# Varying a nanobody against a DUF3562 domain

A phenylalanine side chain lay at the heart of the modelled binding site on the target, a DUF3562 domain-containing protein from Actinomycetes. Around it were other hydrophobic residues, an aspartate and a rim of arginines. All structures and outcomes here were computed, not measured in an assay.

Target sequence: MAVETREEDAIRGVVERLTSAYEKTCTPEQVEAAVGTAHAAFSERPVRDFVPVLVERKARALLNEAQG

Starting nanobody: QVQLVESGGGLVQAGGSLRLSCAASGFTFSSSDMGWYRQAPGKQRELVAAILNDGFTYYADFVKGRFTISRGNAKNTVYLQMNSLSVEDTAVYYCATFDVERLRNYSDIYWGQGTQVTVSS

Predicted structure:
């Protein structure tokens, strides 16, 4: 329960940072979708400490690819 | 063998700054992911910041722009510049190295001995 809350809060933080970073090129909905896709890609990692790190890096890559 | 030696901790007044250093040896530093964790009494050890081997940096939400992680590959050293410290930052700070892509168990994380940071009001 507490671990899920920390990870959920961290992922919400990723969405907020990327929404701001990509505000001129991506909609908030596009950011949320990229973060959701990235988060799902790491759902089976047994050590969760770095999942938000991996999610943010992958989501940025997805958003950059969408720009071209 | 992997060795991580932290330094730069101490007692500081709220609002102050400290720079932590972690000297690394026994592995290929430039291809390793590095991080800082902290543990306050009675709490679980928590990630503070990470710097991956590709240069990507990540900060926990509680950092709120106050800390900066960096690495000097020529010196095999990772740094944590900590500004605007508050009492809630009081903890033992640990340097860590890992392979974020291959990590499957906590035993795959290598830790230093820690350096105490105490922030007084």
């Amino acid at each position: 329960m507490a671990v899920e809350t920390r990870e959920e809060d961290a992922i919400r933080g990723v969405v907020e940072r990327l929404t701001s970073a990509y505000e001129k090129t991506c909609t908030p909905e596009q950011v949320e979708a990229a973060v959701g896709t990235a988060h799902a890609a790491f759902s089976e990692r047994p050590v969760r400490d770095f999942v938000p790190v991996l999610v943010e890096r992958k989501a940025r890559a997805l958003l950059n690819e969408a720009q071209g | 063998q992997v060795q991580l030696v932290e330094s730069g901790g101490g007692l500081v007044q709220a609002g102050g700054s400290l720079r932590l250093s972690c000297a690394a040896s026994g592995f290929t530093f430039s291809s390793s992911d590095m991080g800082w964790y902290r543990q306050a009494p009675g709490k679980q050890r928590e990630l503070v910041a990470a710097i991956l081997n590709d240069g990507f940096t990540y900060y926990a939400d509680f950092v709120k722009g106050r800390f900066t992680i960096s690495r000097g590959n020529a010196k095999n050293t990772v740094y944590l510049q900590m500004n605007s410290l508050s009492v809630e930052d009081t903890a033992v700070y640990y340097c860590a190295t890992f392979d974020v892509e291959r990590l499957r168990n906590y035993s795959d994380i290598y830790w230093g001995q820690g350096t105490q940071v105490t922030v007084s009001s």

Numbering is sequential along each chain, without an antibody scheme. The binder surrounded that phenylalanine, target F50, with its framework residues Y37 and L47 and its CDR3 residues F98, V100 and L103, while CDR2 covered the adjoining helix. Each step mutated the current lead, the best binder design up to that point.

## Step 1: Y58H and E101S

In CDR2, Y58 rested against target P52 and V53, and in CDR3, E101 formed salt bridges with target R45 and R57. Together, Y58H and E101S were a predicted regression from the starting design.

H58 kept the same neighbors, but S101 offered only a backbone hydrogen bond to target R45, and binder D61 lost its salt bridge to target R17. Lost charge pairing may have contributed, though this step could not separate the mutations.

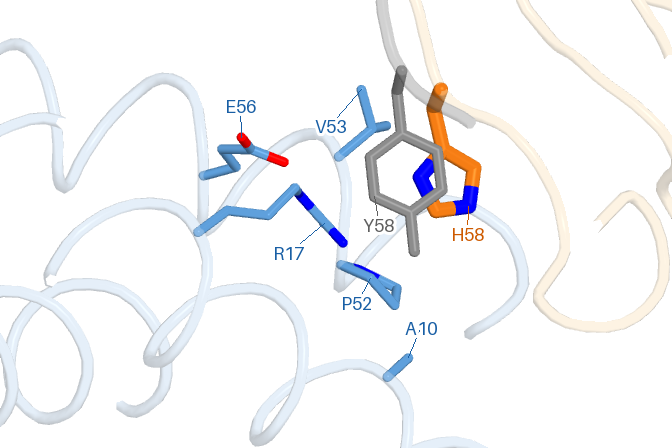
Y58H, with the old side chain gray, the new one orange and target residues, including R17, P52 and V53, blue. Here and below, any dashes link polar atoms that lie close in one sampled model; a bond that most other predictions lack is treated as absent in the text.

## Step 2: L52S

L52 in CDR2 lay against target V53 and R57. With L52S applied, predicted binding was sharply reduced.

The variant could not be placed reliably on the target. Serine is small and polar, and probably could not replace leucine's hydrophobic cover over the helix.

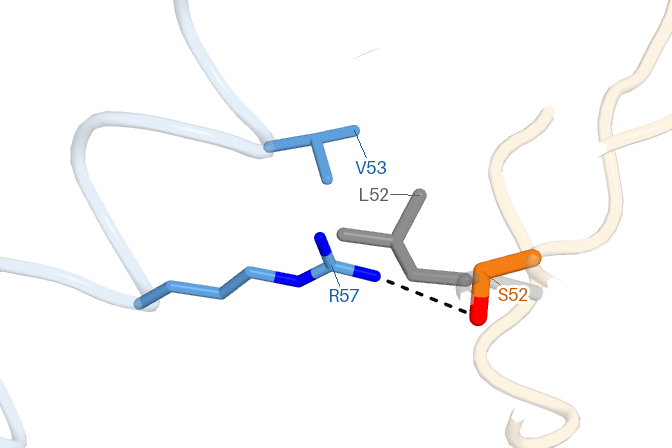
L52S beside target V53 and R57.

## Step 3: R104F

R104 in CDR3 touched target R45 and P46, which put like charges close together. Benchmarked against the current lead, the R104F variant ranked lower for predicted binding.

F104 touched only target R45. Binder A50 gained a contact, but binder Y37, L52 and F56 lost some packing, suggesting that a poorer overall fit outweighed any relief from repulsion.

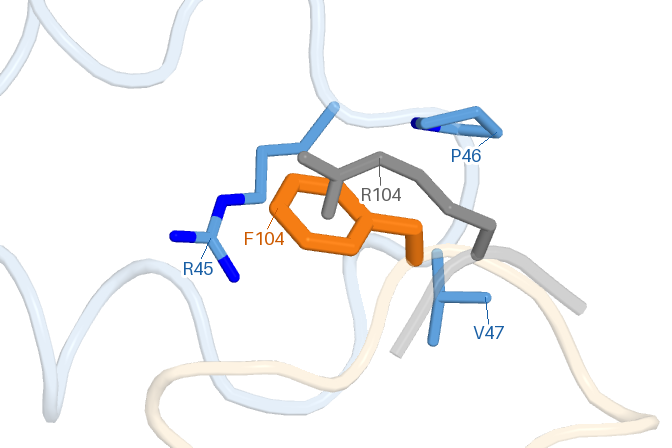
R104F beside target R45, P46 and V47.

## Step 4: Y58H

Y58H, now alone, replaced the tyrosine lying over target P52 and V53. The computed result was a regression from the current lead.

Histidine still met both residues, and binder L47 and A50 gained contacts, but the bridge from binder D61 to target R17 disappeared again. The smaller, more polar ring may have supported this edge of the interface less well.

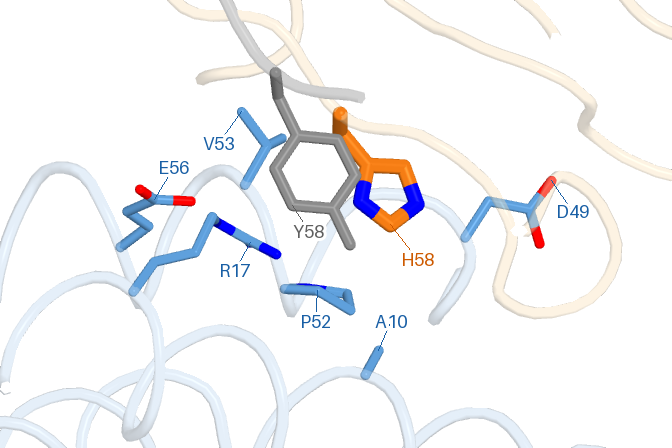
Y58H among target R17, D49, P52 and V53.

## Step 5: L52H

L52H put an imidazole ring where leucine had met target V53 and R57. With it applied, binding was expected to be much weaker.

No dependable bound arrangement emerged. Since both a small and a larger polar residue fared badly, the position probably needed leucine's nonpolar character or shape.

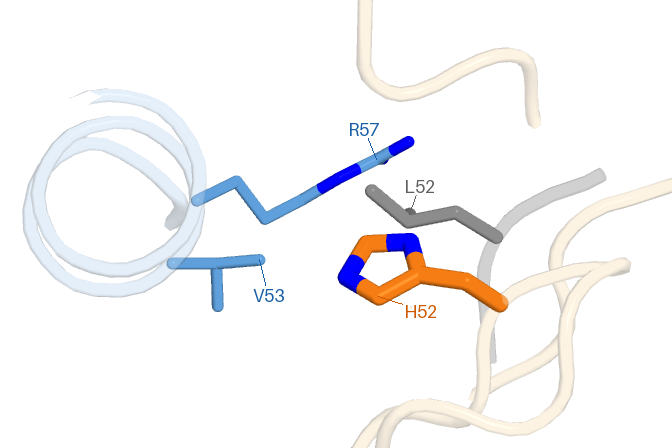
L52H beside target V53 and R57.

## Step 6: V100M

V100 in CDR3 nestled against target F50 and L54 and made a backbone hydrogen bond to target R45. Against the current lead, V100M ranked lower for modelled binding.

Methionine kept these interactions and also reached target V53, so the contacts did not explain the decline. A compact, less flexible side chain may simply have fitted better.

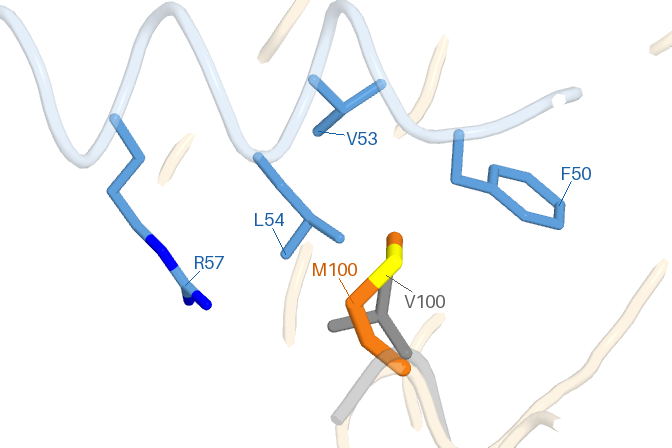
V100M among target F50, V53, L54 and R57.

## Step 7: N105M

N105 in CDR3 only grazed target V47. N105M brought essentially no predicted change from the current lead and was not kept.

Methionine remained just as peripheral, suggesting that neither side chain contributed much.

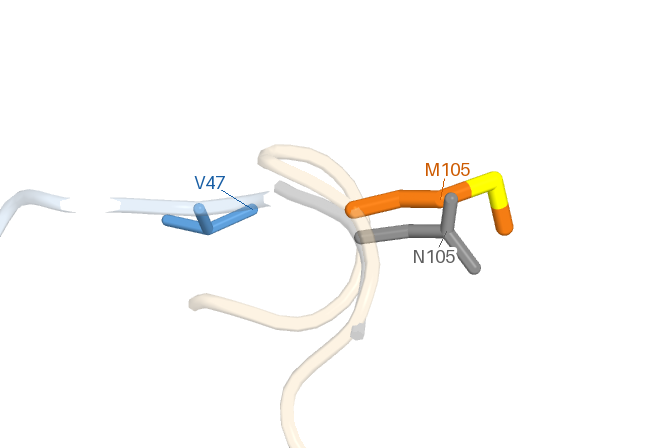
N105M near target V47.

## Step 8: R104W

R104W placed a large indole where arginine had adjoined target R45 and P46. With this mutation, predicted binding was reduced.

W104 touched target E44, R45 and P46 and formed a main-chain hydrogen bond with V47. However, binder L52 and F56 lost packing, and E101 lost its bridge to target R45. Both aromatic replacements thus seemed to unsettle contacts elsewhere.

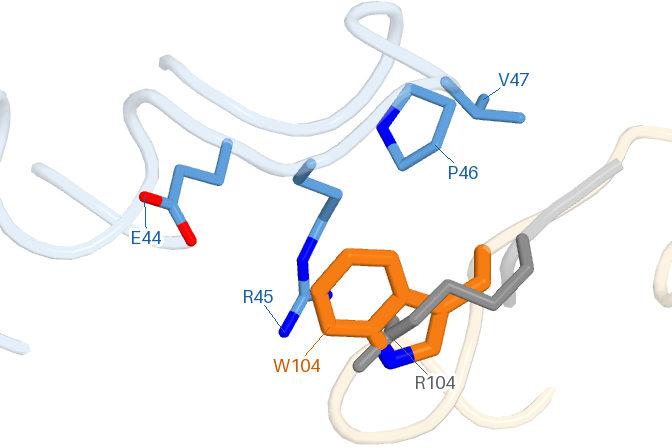
R104W beside target E44, R45, P46 and V47.

## Step 9: E101D

E101D shortened the acidic side chain that paired with target R45 and R57. The variant ranked about level with the current lead for computed binding and was not adopted.

D101 still paired with target R57 and made a backbone hydrogen bond to target R45, while binder D54 lost its own bridge to R57. Keeping a negative charge here may have mattered more than the exact pairing.

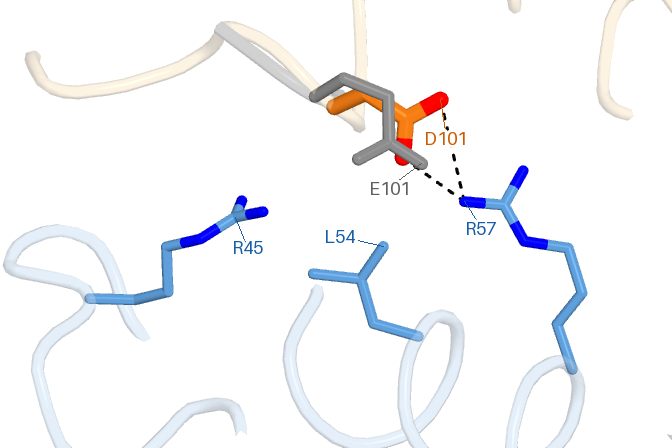
E101D among target R45, L54 and R57.

## Step 10: Y58F

Y58F removed only the hydroxyl from the ring resting on target P52 and V53. The prediction was a regression from the current lead.

F58 retained both contacts and added target E56. The hydroxyl therefore appeared useful, although the contacts did not reveal why.

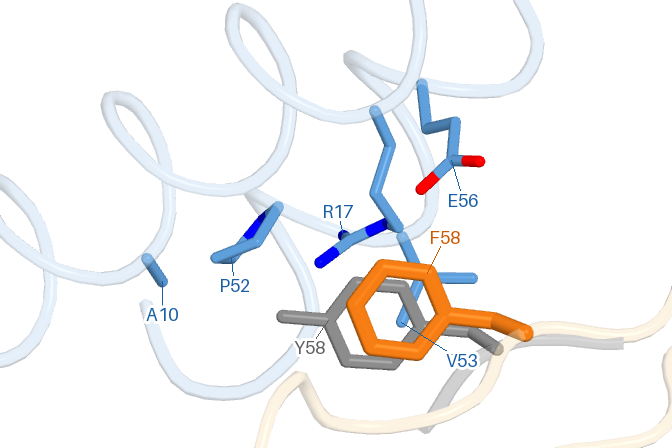
Y58F among target R17, P52, V53 and E56.

## Step 11: Y58R and E101I

Y58R put a positive charge beside target P52 and V53, while E101I removed the acid facing target R45 and R57. With both applied, predicted binding fell steeply.

The complex was too uncertain for contacts to be read. Making the binder more positive near an arginine-rich surface was plausibly unfavorable, but neither mutation could be blamed individually.

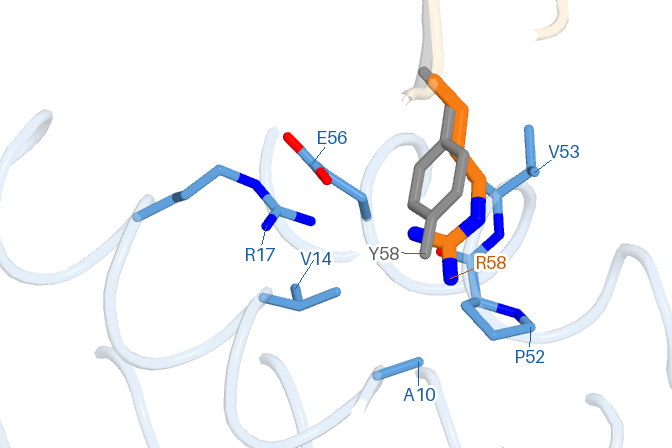
Y58R laid onto the earlier design's pose, near target R17, P52, V53 and E56.

## Step 12: Y58V and F98V

Valines replaced Y58, over target P52 and V53, and F98, against target F50. Compared with the current lead, the double variant ranked lower for predicted binding.

V58 merely brushed target D49, and V98 found no consistent partner. Other binder residues gained contacts, but L52 and F56 parted from target R57, and D61 from target R17. The valines were probably too short to stand in for rings, though their separate costs remained unknown.

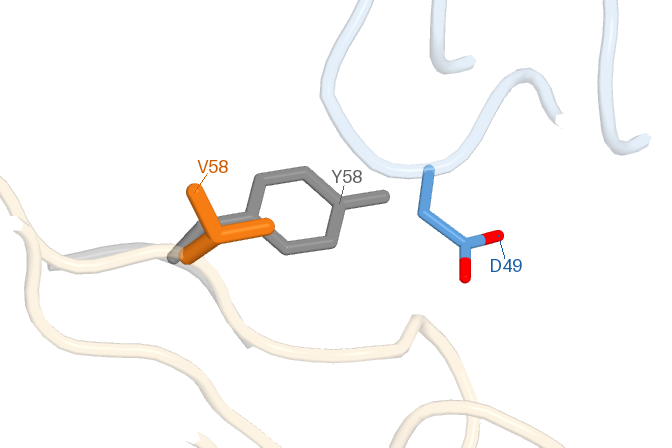
Y58V near target D49, with the old binder laid onto the new pose.

## Step 13: F56D

F56 in CDR2 spread across target V53, E56 and R57. F56D was a computed setback relative to the current lead.

D56 traded that packing for a salt bridge to target R60. Binder E101 also lost its bridge to target R45, and R104 its contact with target P46. The new ion pair apparently could not replace a broad aromatic surface.

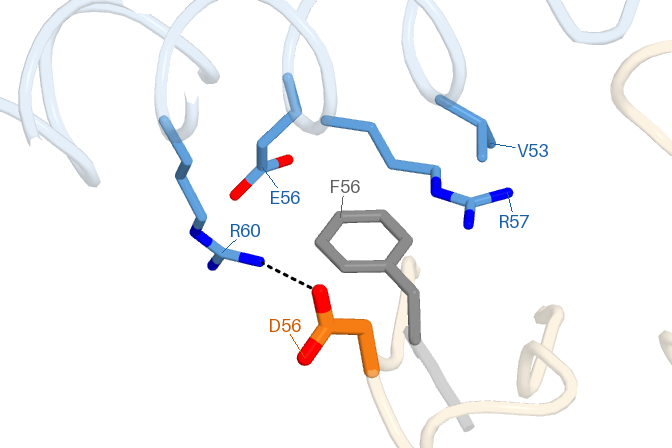
F56D among target V53, E56, R57 and R60.

## Step 14: L103I

L103 in CDR3 sat against target V47 and F50. With L103I applied, predicted binding was enhanced, and the variant became the current lead.

Isoleucine kept the same partners, while the binder's own R45 gained a backbone hydrogen bond to target R6. Branching closer to the backbone may have improved the fit without sacrificing hydrophobicity.

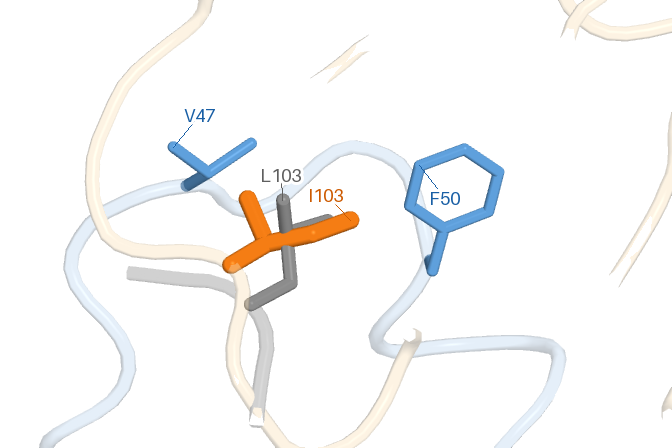
L103I beside target V47 and F50.

## Step 15: Y58F

In the lead carrying I103, Y58 touched target P52, V53 and E56. Benchmarked against that design, Y58F ranked lower for modelled binding.

Phenylalanine preserved those contacts, and binder Y37 gained packing against target D49. As in step 10, the result pointed to a role for the hydroxyl that the contacts left unexplained.

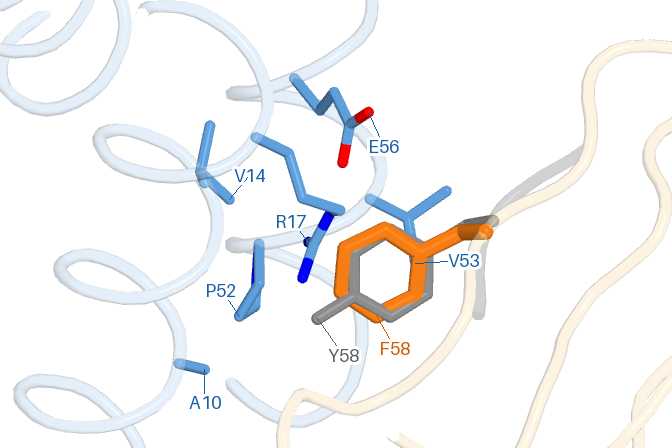
Y58F among target V14, R17, P52, V53 and E56.

## Step 16: Y106K

Y106 in CDR3 leaned on target V47 and D49, hydrogen bonding to the latter. Y106K was a predicted improvement on the current lead and was carried forward with L103I.

K106 still touched target V47 and now formed a salt bridge with D49. Lysine probably suited this spot because its hydrocarbon stem could meet the valine while its charged tip complemented the aspartate.

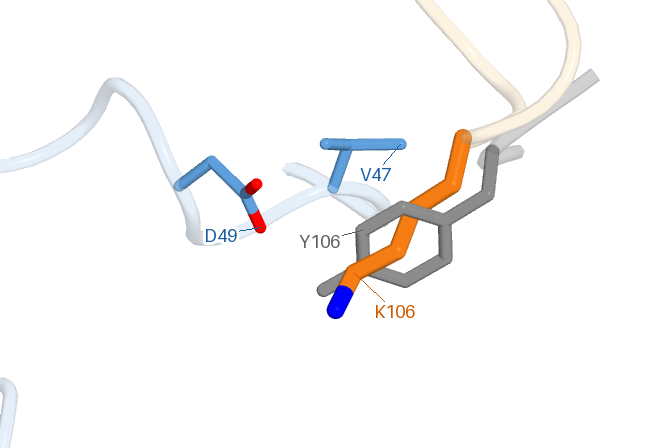
Y106K beside target V47 and D49.

## Step 17: Y59D and N105S

Y59 in CDR2 made a backbone hydrogen bond to target R17, and N105 skimmed target V47. With Y59D and N105S applied, binding was expected to be stronger, and both were kept.

D59 retained the hydrogen bond and took over the salt bridge to target R17 from binder D61, while S105 stayed marginal. Binder Y37 and A50 gained packing against target D49 and V53, respectively. The new ion pair was a plausible cause, but neither mutation was tested alone.

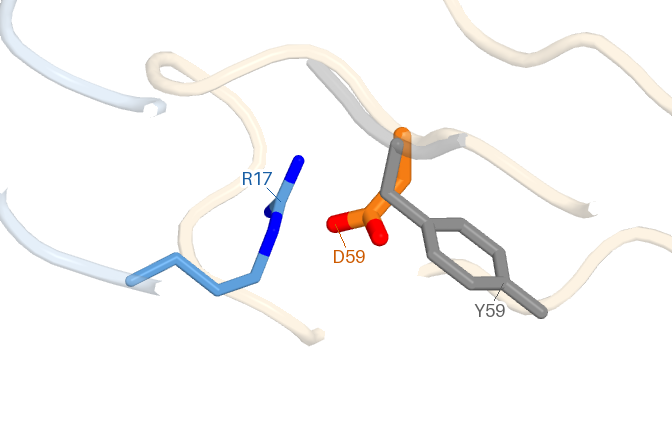
Y59D beside target R17.

## The resulting design

The best design combined Y59D, L103I, N105S and Y106K. It ranked far above the start for predicted binding, and its interface was modelled with confidence.

Final nanobody: QVQLVESGGGLVQAGGSLRLSCAASGFTFSSSDMGWYRQAPGKQRELVAAILNDGFTYDADFVKGRFTISRGNAKNTVYLQMNSLSVEDTAVYYCATFDVERIRSKSDIYWGQGTQVTVSS

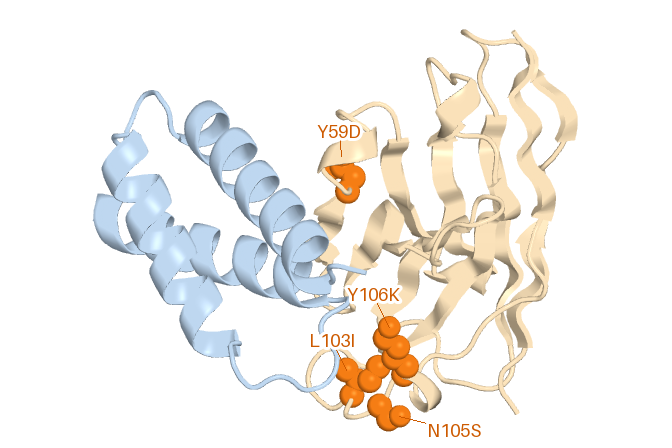
The final complex, with the target pale blue, the binder pale orange and side chains that differ from the start as orange spheres.

## What this target wants from a binder

The predictions favored a close hydrophobic fit around target F50, supplied by binder Y37, L47, F98, V100, I103 and I109. Branching near the backbone was preferred at positions 100 and 103. Along the target helix from P52 to R57, they favored leucine at binder position 52, phenylalanine at 56 and tyrosine, hydroxyl included, at 58.

Around that core, the best-ranked design used complementary charges: binder K106 for target D49, D59 for target R17, D54 for target R57, and E101 for target R45 and R57. Aspartate served about equally at binder position 101, and position 105 appeared tolerant.

The predictions disfavored polar replacements at binder positions 52 and 56, methionine at 100, aromatic rings at 104 and every variant that gave up Y58. An added contact was no guarantee of better predicted binding, especially when existing packing was lost in exchange.